# A nanobody interface with Cgi121

The target is Cgi121, a subunit of the EKC/KEOPS complex of *Schizosaccharomyces pombe*. The site spans its N-terminal loop, a helix rich in charged residues, and a helix and loop at its C terminus.

Target sequence: MILPLFPETQVHVFVYENVSNCAAIHEQLISQNPIYDYAFLDAATILYKKQVYSAIIRALEDRRDEQMKTKTIHSEVILSLSPKTEISSAFRQFSMTKKSKNIVVVKIDSKLTEEEEFERLDKLVEGNRVEFSDEELQKLIDFKVLKKNYKLDPSTLENPLASILSSIALRGYS

Starting nanobody: QVQLVESGGGLVQAGGSLRLSCAASGFTFSSYAMAWFRRAPGKEREFVAAISWRGGSTFYTDSVKGRFTISRDHAKNTVSLQMNSLRPEDTAVYYCAAELGYSLYDTASEYDYWGQGTRVTVSA

In silico complex, binder last:
Amino acid sequence: MILPLFPETQVHVFVYENVSNCAAIHEQLISQNPIYDYAFLDAATILYKKQVYSAIIRALEDRRDEQMKTKTIHSEVILSLSPKTEISSAFRQFSMTKKSKNIVVVKIDSKLTEEEEFERLDKLVEGNRVEFSDEELQKLIDFKVLKKNYKLDPSTLENPLASILSSIALRGYS
Amino acid sequence: QVQLVESGGGLVQAGGSLRLSCAASGFTFSSYAMAWFRRAPGKEREFVAAISWRGGSTFYTDSVKGRFTISRDHAKNTVSLQMNSLRPEDTAVYYCAAELGYSLYDTASEYDYWGQGTRVTVSA
């Protein structure tokens, strides 16, 4: 996928359900294995395609403007999902954990086609790929988690997208 | 009730300047990319300029580059278009538009909300 604001940056997003090896993946991420250079998100925290793309765009804007807070673009995506500035909090709330069952995986600066990147990723993730779509994401979301992460109240639950995007846009500004 | 209200239009001599403003209400302003479009007499609506949701990226149609500047103010919920070195061919009704999310589109069908427009006339 090519984002209009960053036409030179190739981005791929994959969704897996029923992943059986999140603990093994988590160990590889801690070990900083370069084969696992992706952002691994817990799908229970993701409701919209635009939620993910908004975090990617913010991370890329911050990289362009030399305002990144984390060491890699993939870790910056995880931070960018959060309304809070604290890095450890963002990772606790949005990263895949050893107990995650469904995941969203982001690759930024890919040199591969979507199919080629999938073939590589599919060797690492033991689960079922599903479409990256709002329809599939809605099946995997935990609304209790979503409400807590973005402090949504009943009035915003009818159209949470705008509130979520505002949180991503305004993190660090008041 | 989402509202986009343009102001600042008027009559100006060629070579002059004008500043358009668009006041936004009824939605979370920081979640929206904003744009200006214009419609000249007898023509279809055309893209002028867009600014990203956080204000860090802008895009202009070629005919206005270097002359027009789009900006936004999150504290006031406004987007502005500073128009310098105006030409008679800039004569149009100028419309403010908003699209939810991060993208900068030059296609009118991508925008969710529209103002009523403000008329700019540039005399020779």

The structures and outcomes here are computed predictions, plausible but not checked by measurement. Numbering is sequential along each chain and follows no antibody scheme. Each candidate is made from the template, meaning the best design so far.

## CDR3 and the target's N-terminal loop

Candidate 1, F27R+L100P+Y105W, is superior by the score and becomes the template. The starting nanobody has no reliable placement on the target, whereas this one does. In CDR3, P100 rests on target A162, and W105 lies against target M1, L3, P4 and Y53, a largely nonpolar patch that plausibly suits a broad indole ring. R27 in CDR1 makes no lasting contact. The three substitutions arrive together, so none can be credited alone.

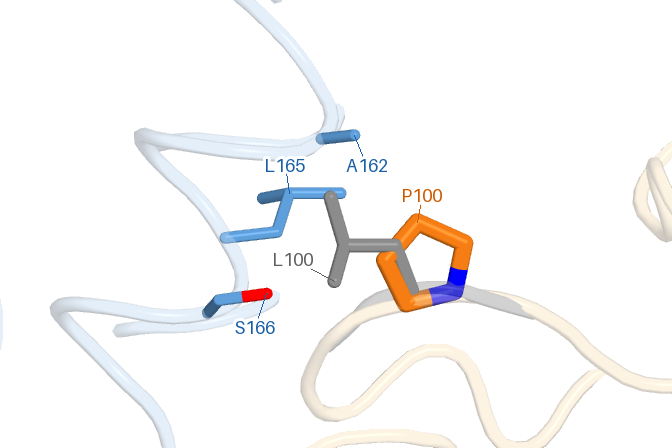
L100P near target A162, L165 and S166, with the old binder laid onto the new pose, the old side chain gray, the new one orange and target residues blue. These views use one predicted model apiece and draw its polar contacts as dashes; the text counts only contacts that most of the models share.

Candidate 2 carries G56S+W105F, and predicted affinity is about unchanged. In the template, the backbone of G56 in CDR2 hydrogen-bonds to target R64, while W105 covers the N-terminal patch. Phenylalanine is a smaller aromatic, but the candidate cannot be placed with confidence, so its contacts are unknown. The template stays.

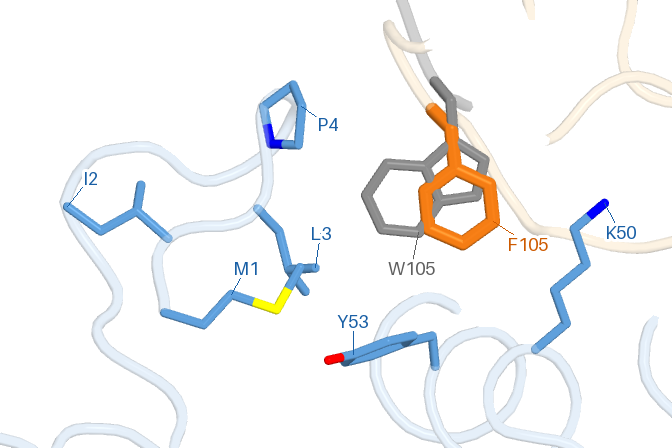
W105F beside target M1, L3, P4 and Y53.

With S57A+D106N, candidate 3 is inferior by the score and is dropped. Binder S57 in CDR2 touches target L5 and hydrogen-bonds to target E61 and R64, and binder D106 leans on target P4. The substitutions remove a hydroxyl and a charge, and the pose becomes uncertain. Lost hydrogen bonds are a plausible cause, though this pair does not isolate them.

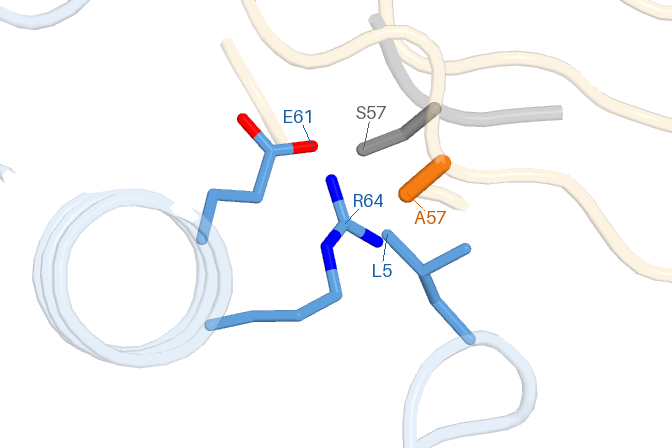
S57A among target L5, E61 and R64.

Candidate 4, W105F+D106P, comes out level with the template and is not kept. Both original CDR3 residues touch target P4. Proline restricts the backbone and removes an amide hydrogen, but no dependable pose shows how the loop responds.

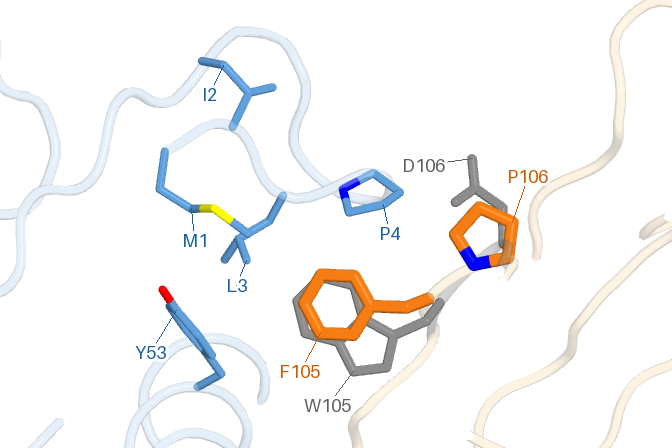
W105F+D106P beside target M1, L3, P4 and Y53.

For candidate 5, W53F+W105F, predicted affinity holds roughly steady. Binder W53 in CDR2 normally lies against target L170 and Y173, so this pair shrinks the rings at two separate patches. The placement is again unresolved, and contacts cannot explain the tie. The template keeps both tryptophans.

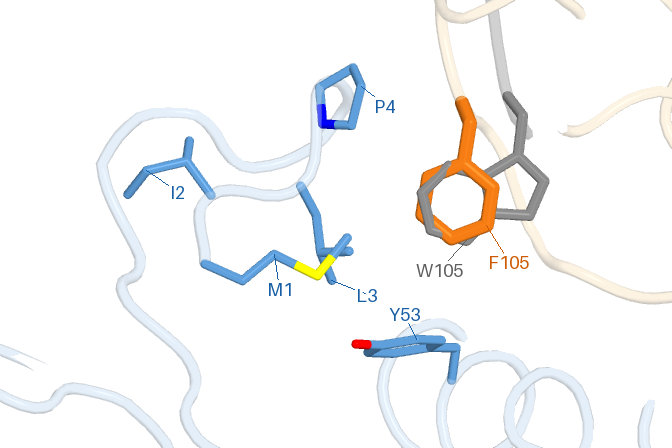
W105F with target M1, I2, L3, P4 and Y53.

Candidate 6 combines A33G+W105F and scores about the same as the template, which stays. Binder position 33 in CDR1 has no persistent contact in either form. F105 retains target M1 and Y53 but lets go of L3 and P4. Elsewhere, binder S52 gains a hydrogen bond to target E61 and binder F59 meets target L5, while binder Y102 leaves E61. These gains and losses may offset each other.

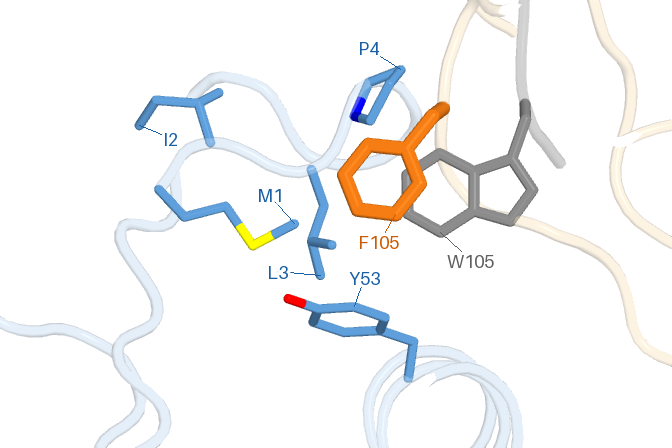
W105F facing target Y53 and the N-terminal residues M1 to P4.

## CDR2 and the charged helix

Candidate 7 is G56S alone, and predicted affinity rises, making it the template. The backbone hydrogen bond to target R64 persists, and binder R54 no longer sits close to the like charge of target R58. Serine is less flexible than glycine and may settle CDR2 in a shape with less repulsion. The tie in candidate 2 now suggests that W105F cancels this benefit there.

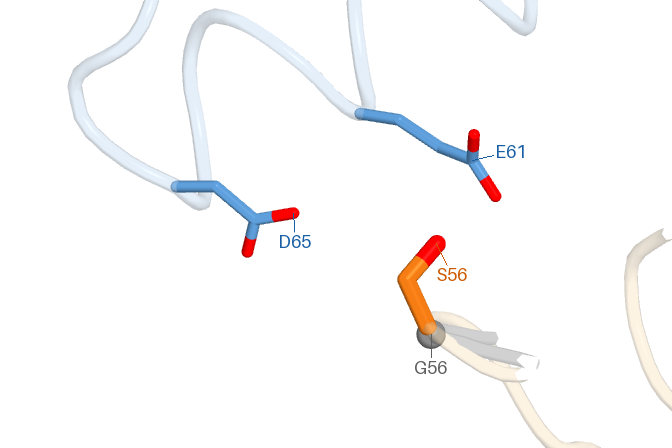
G56S near target E61 and D65.

Candidate 8, S56G+W105F+Y113H, is probably inferior by the score and is set aside. Binder G56 now only grazes target R64, where S56 makes a backbone hydrogen bond. F105 keeps target M1, L3 and Y53 but loses P4, and CDR3 position 113 has no lasting contact before or after. Either weakened contact could contribute.

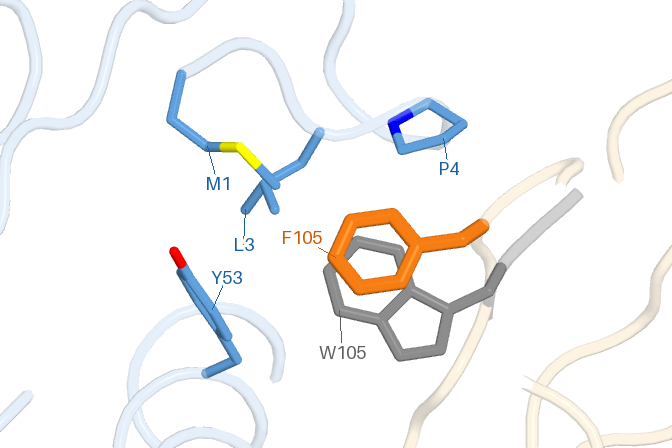
W105F alongside target M1, L3, P4 and Y53.

## CDR1, CDR3 and the C-terminal helix

In candidate 9, S31G leaves predicted affinity essentially where it is. Binder S31 in CDR1 hydrogen-bonds to target S166 and touches L170, whereas glycine only skims this helix. Binder W53 also loses target A169 and Y173, and binder R54 again nears target R58. New packing of binder S30 on target L170 and binder Y102 on target Y53 may compensate. The template is unchanged.

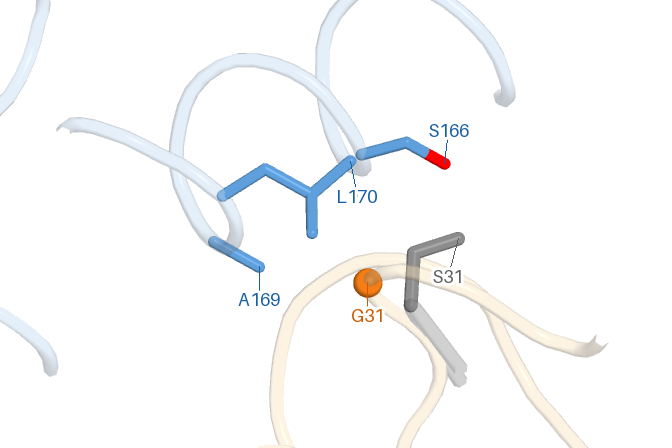
S31G beside target S166, A169 and L170.

Candidate 10 carries S31G+W105Y, and predicted affinity falls, so the template stays. The pair removes the hydroxyl that bonds to target S166 and puts a smaller, more polar ring where W105 meets the N-terminal patch. No trustworthy pose remains. Since S31G alone is neutral, the likely cause is the tyrosine, by itself or together with the glycine.

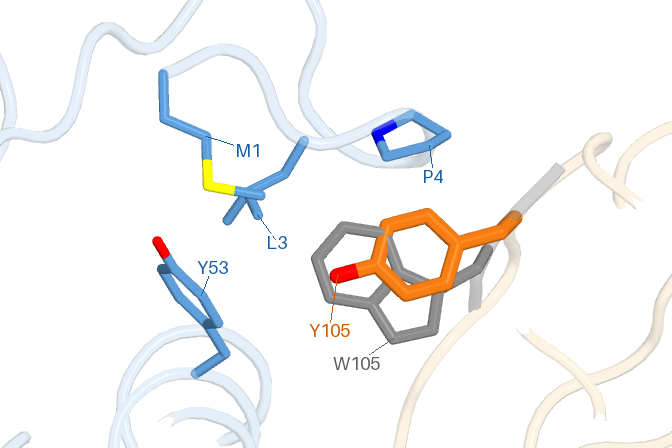
W105Y beside target M1, L3, P4 and Y53.

S31V+Y102D makes candidate 11 superior by the score, and both substitutions are carried forward. Binder V31 trades the hydrogen bond for packing against target S166, A169 and L170. In CDR3, Y102 spans target S54, I57, R58, E61 and A169, while the smaller D102 retains only A169. Binder S103 gains a hydrogen bond to target S54 and binder W105 reaches target I57, although binder W53 loses target A169 and Y173. Removing the bulky ring may let CDR3 seat better, but valine's nonpolar fit could also matter.

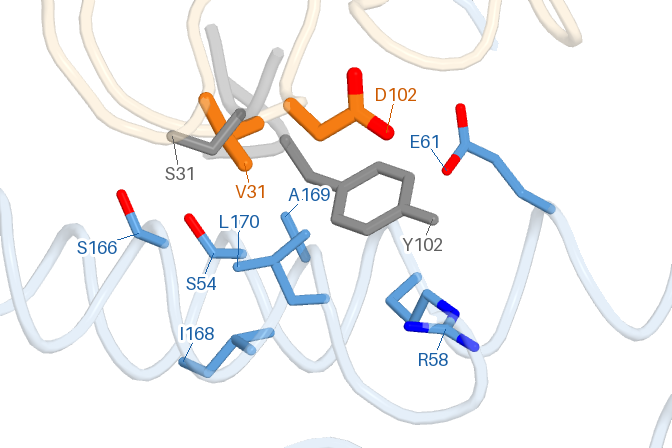
S31V+Y102D with target S54, R58, E61, S166, A169 and L170.

With V31G+S103A in candidate 12, predicted affinity rises, and this becomes the template. Both positions give up contact: binder G31 only brushes the helix that valine touches, and binder A103 loses the bond to target S54, scarcely reaching target L5 and I57. Binder S30 now meets target L170, and binder R54 forms a salt bridge with target D62. However, binder E99 loses its bridge to target K50, and W105 leaves target I57. Smaller residues may permit a favorable shift, though the contacts do not clearly explain the gain.

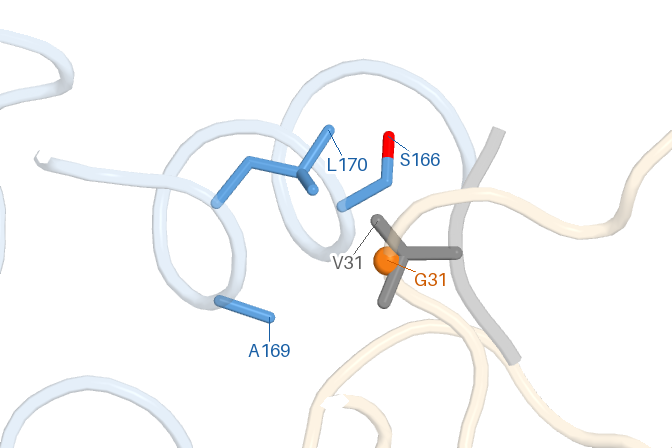
V31G beside target S166, A169 and L170.

## CDR2 at target L5, E61 and R64

Candidate 13, S57A, is far inferior by the score and is discarded. Binder S57 touches target L5 and hydrogen-bonds to E61 and R64, but alanine hardly reaches the two charged residues. Binder S30 also parts from target L170, and binder R54 loses its bridge to target D62. A serine hydroxyl can both donate and accept hydrogen bonds, and this lone substitution suggests that it anchors the wider interface.

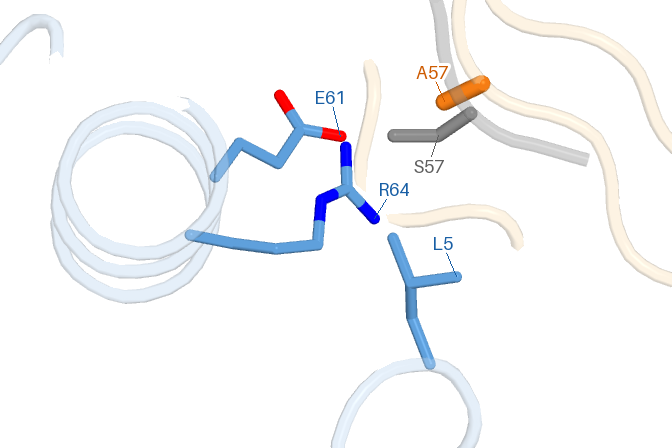
S57A facing target L5, E61 and R64.

Candidate 14 introduces S57Y+W105V, and predicted affinity falls sharply, leaving the template in place. The nanobody has no reliable pose. Tyrosine probably carries its hydroxyl too far out to reproduce serine's bonds to target E61 and R64, while valine offers the N-terminal patch much less surface than tryptophan. Their shares of the loss cannot be separated.

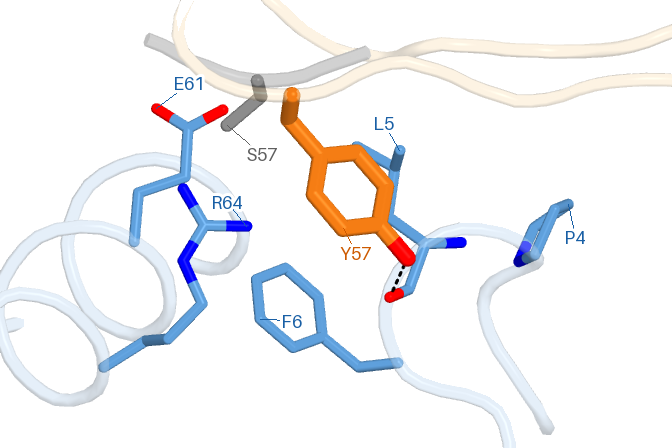
S57Y among target P4, L5, F6, E61 and R64.

## The whole interface

The best design is candidate 12, which differs from the start by F27R+S31G+G56S+L100P+Y102D+S103A+Y105W. It is far superior to the start by the score, and its interface is predicted with moderate confidence.

Final nanobody: QVQLVESGGGLVQAGGSLRLSCAASGRTFSGYAMAWFRRAPGKEREFVAAISWRGSSTFYTDSVKGRFTISRDHAKNTVSLQMNSLRPEDTAVYYCAAEPGDALWDTASEYDYWGQGTRVTVSA

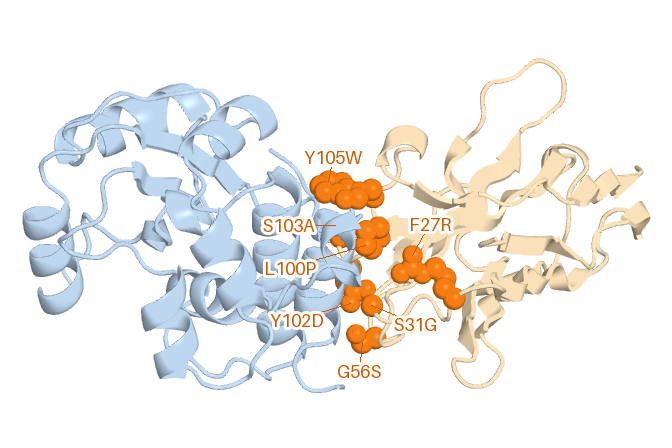
The final complex, with the target pale blue, the binder pale orange and side chains that differ from the start as orange spheres.

The predictions favor a small hydroxyl side chain at binder position 57, bonding to target E61 and R64, with serine preferred to glycine at 56. They also favor a large aromatic at binder 105, ideally tryptophan, over target M1, L3, P4 and Y53. Phenylalanine there is often tolerated but never part of an improvement.

Further packing comes from binder P100 on target A162 and L165, binder W53 on target L170 and Y173, and binder L104 on target L5. Salt bridges join binder R54 to target E61 and D62, and binder E110 to target K50. Smaller residues at binder 31, 102 and 103 are favored in combination, even though like charges remain close, with binder D102 near target E61 and binder R54 near target R58.

The clearest thing to avoid, by these predictions, is removing the hydroxyl at binder 57. Tyrosine at 57 and valine or tyrosine at 105 also look unfavorable, although that evidence comes from combined substitutions.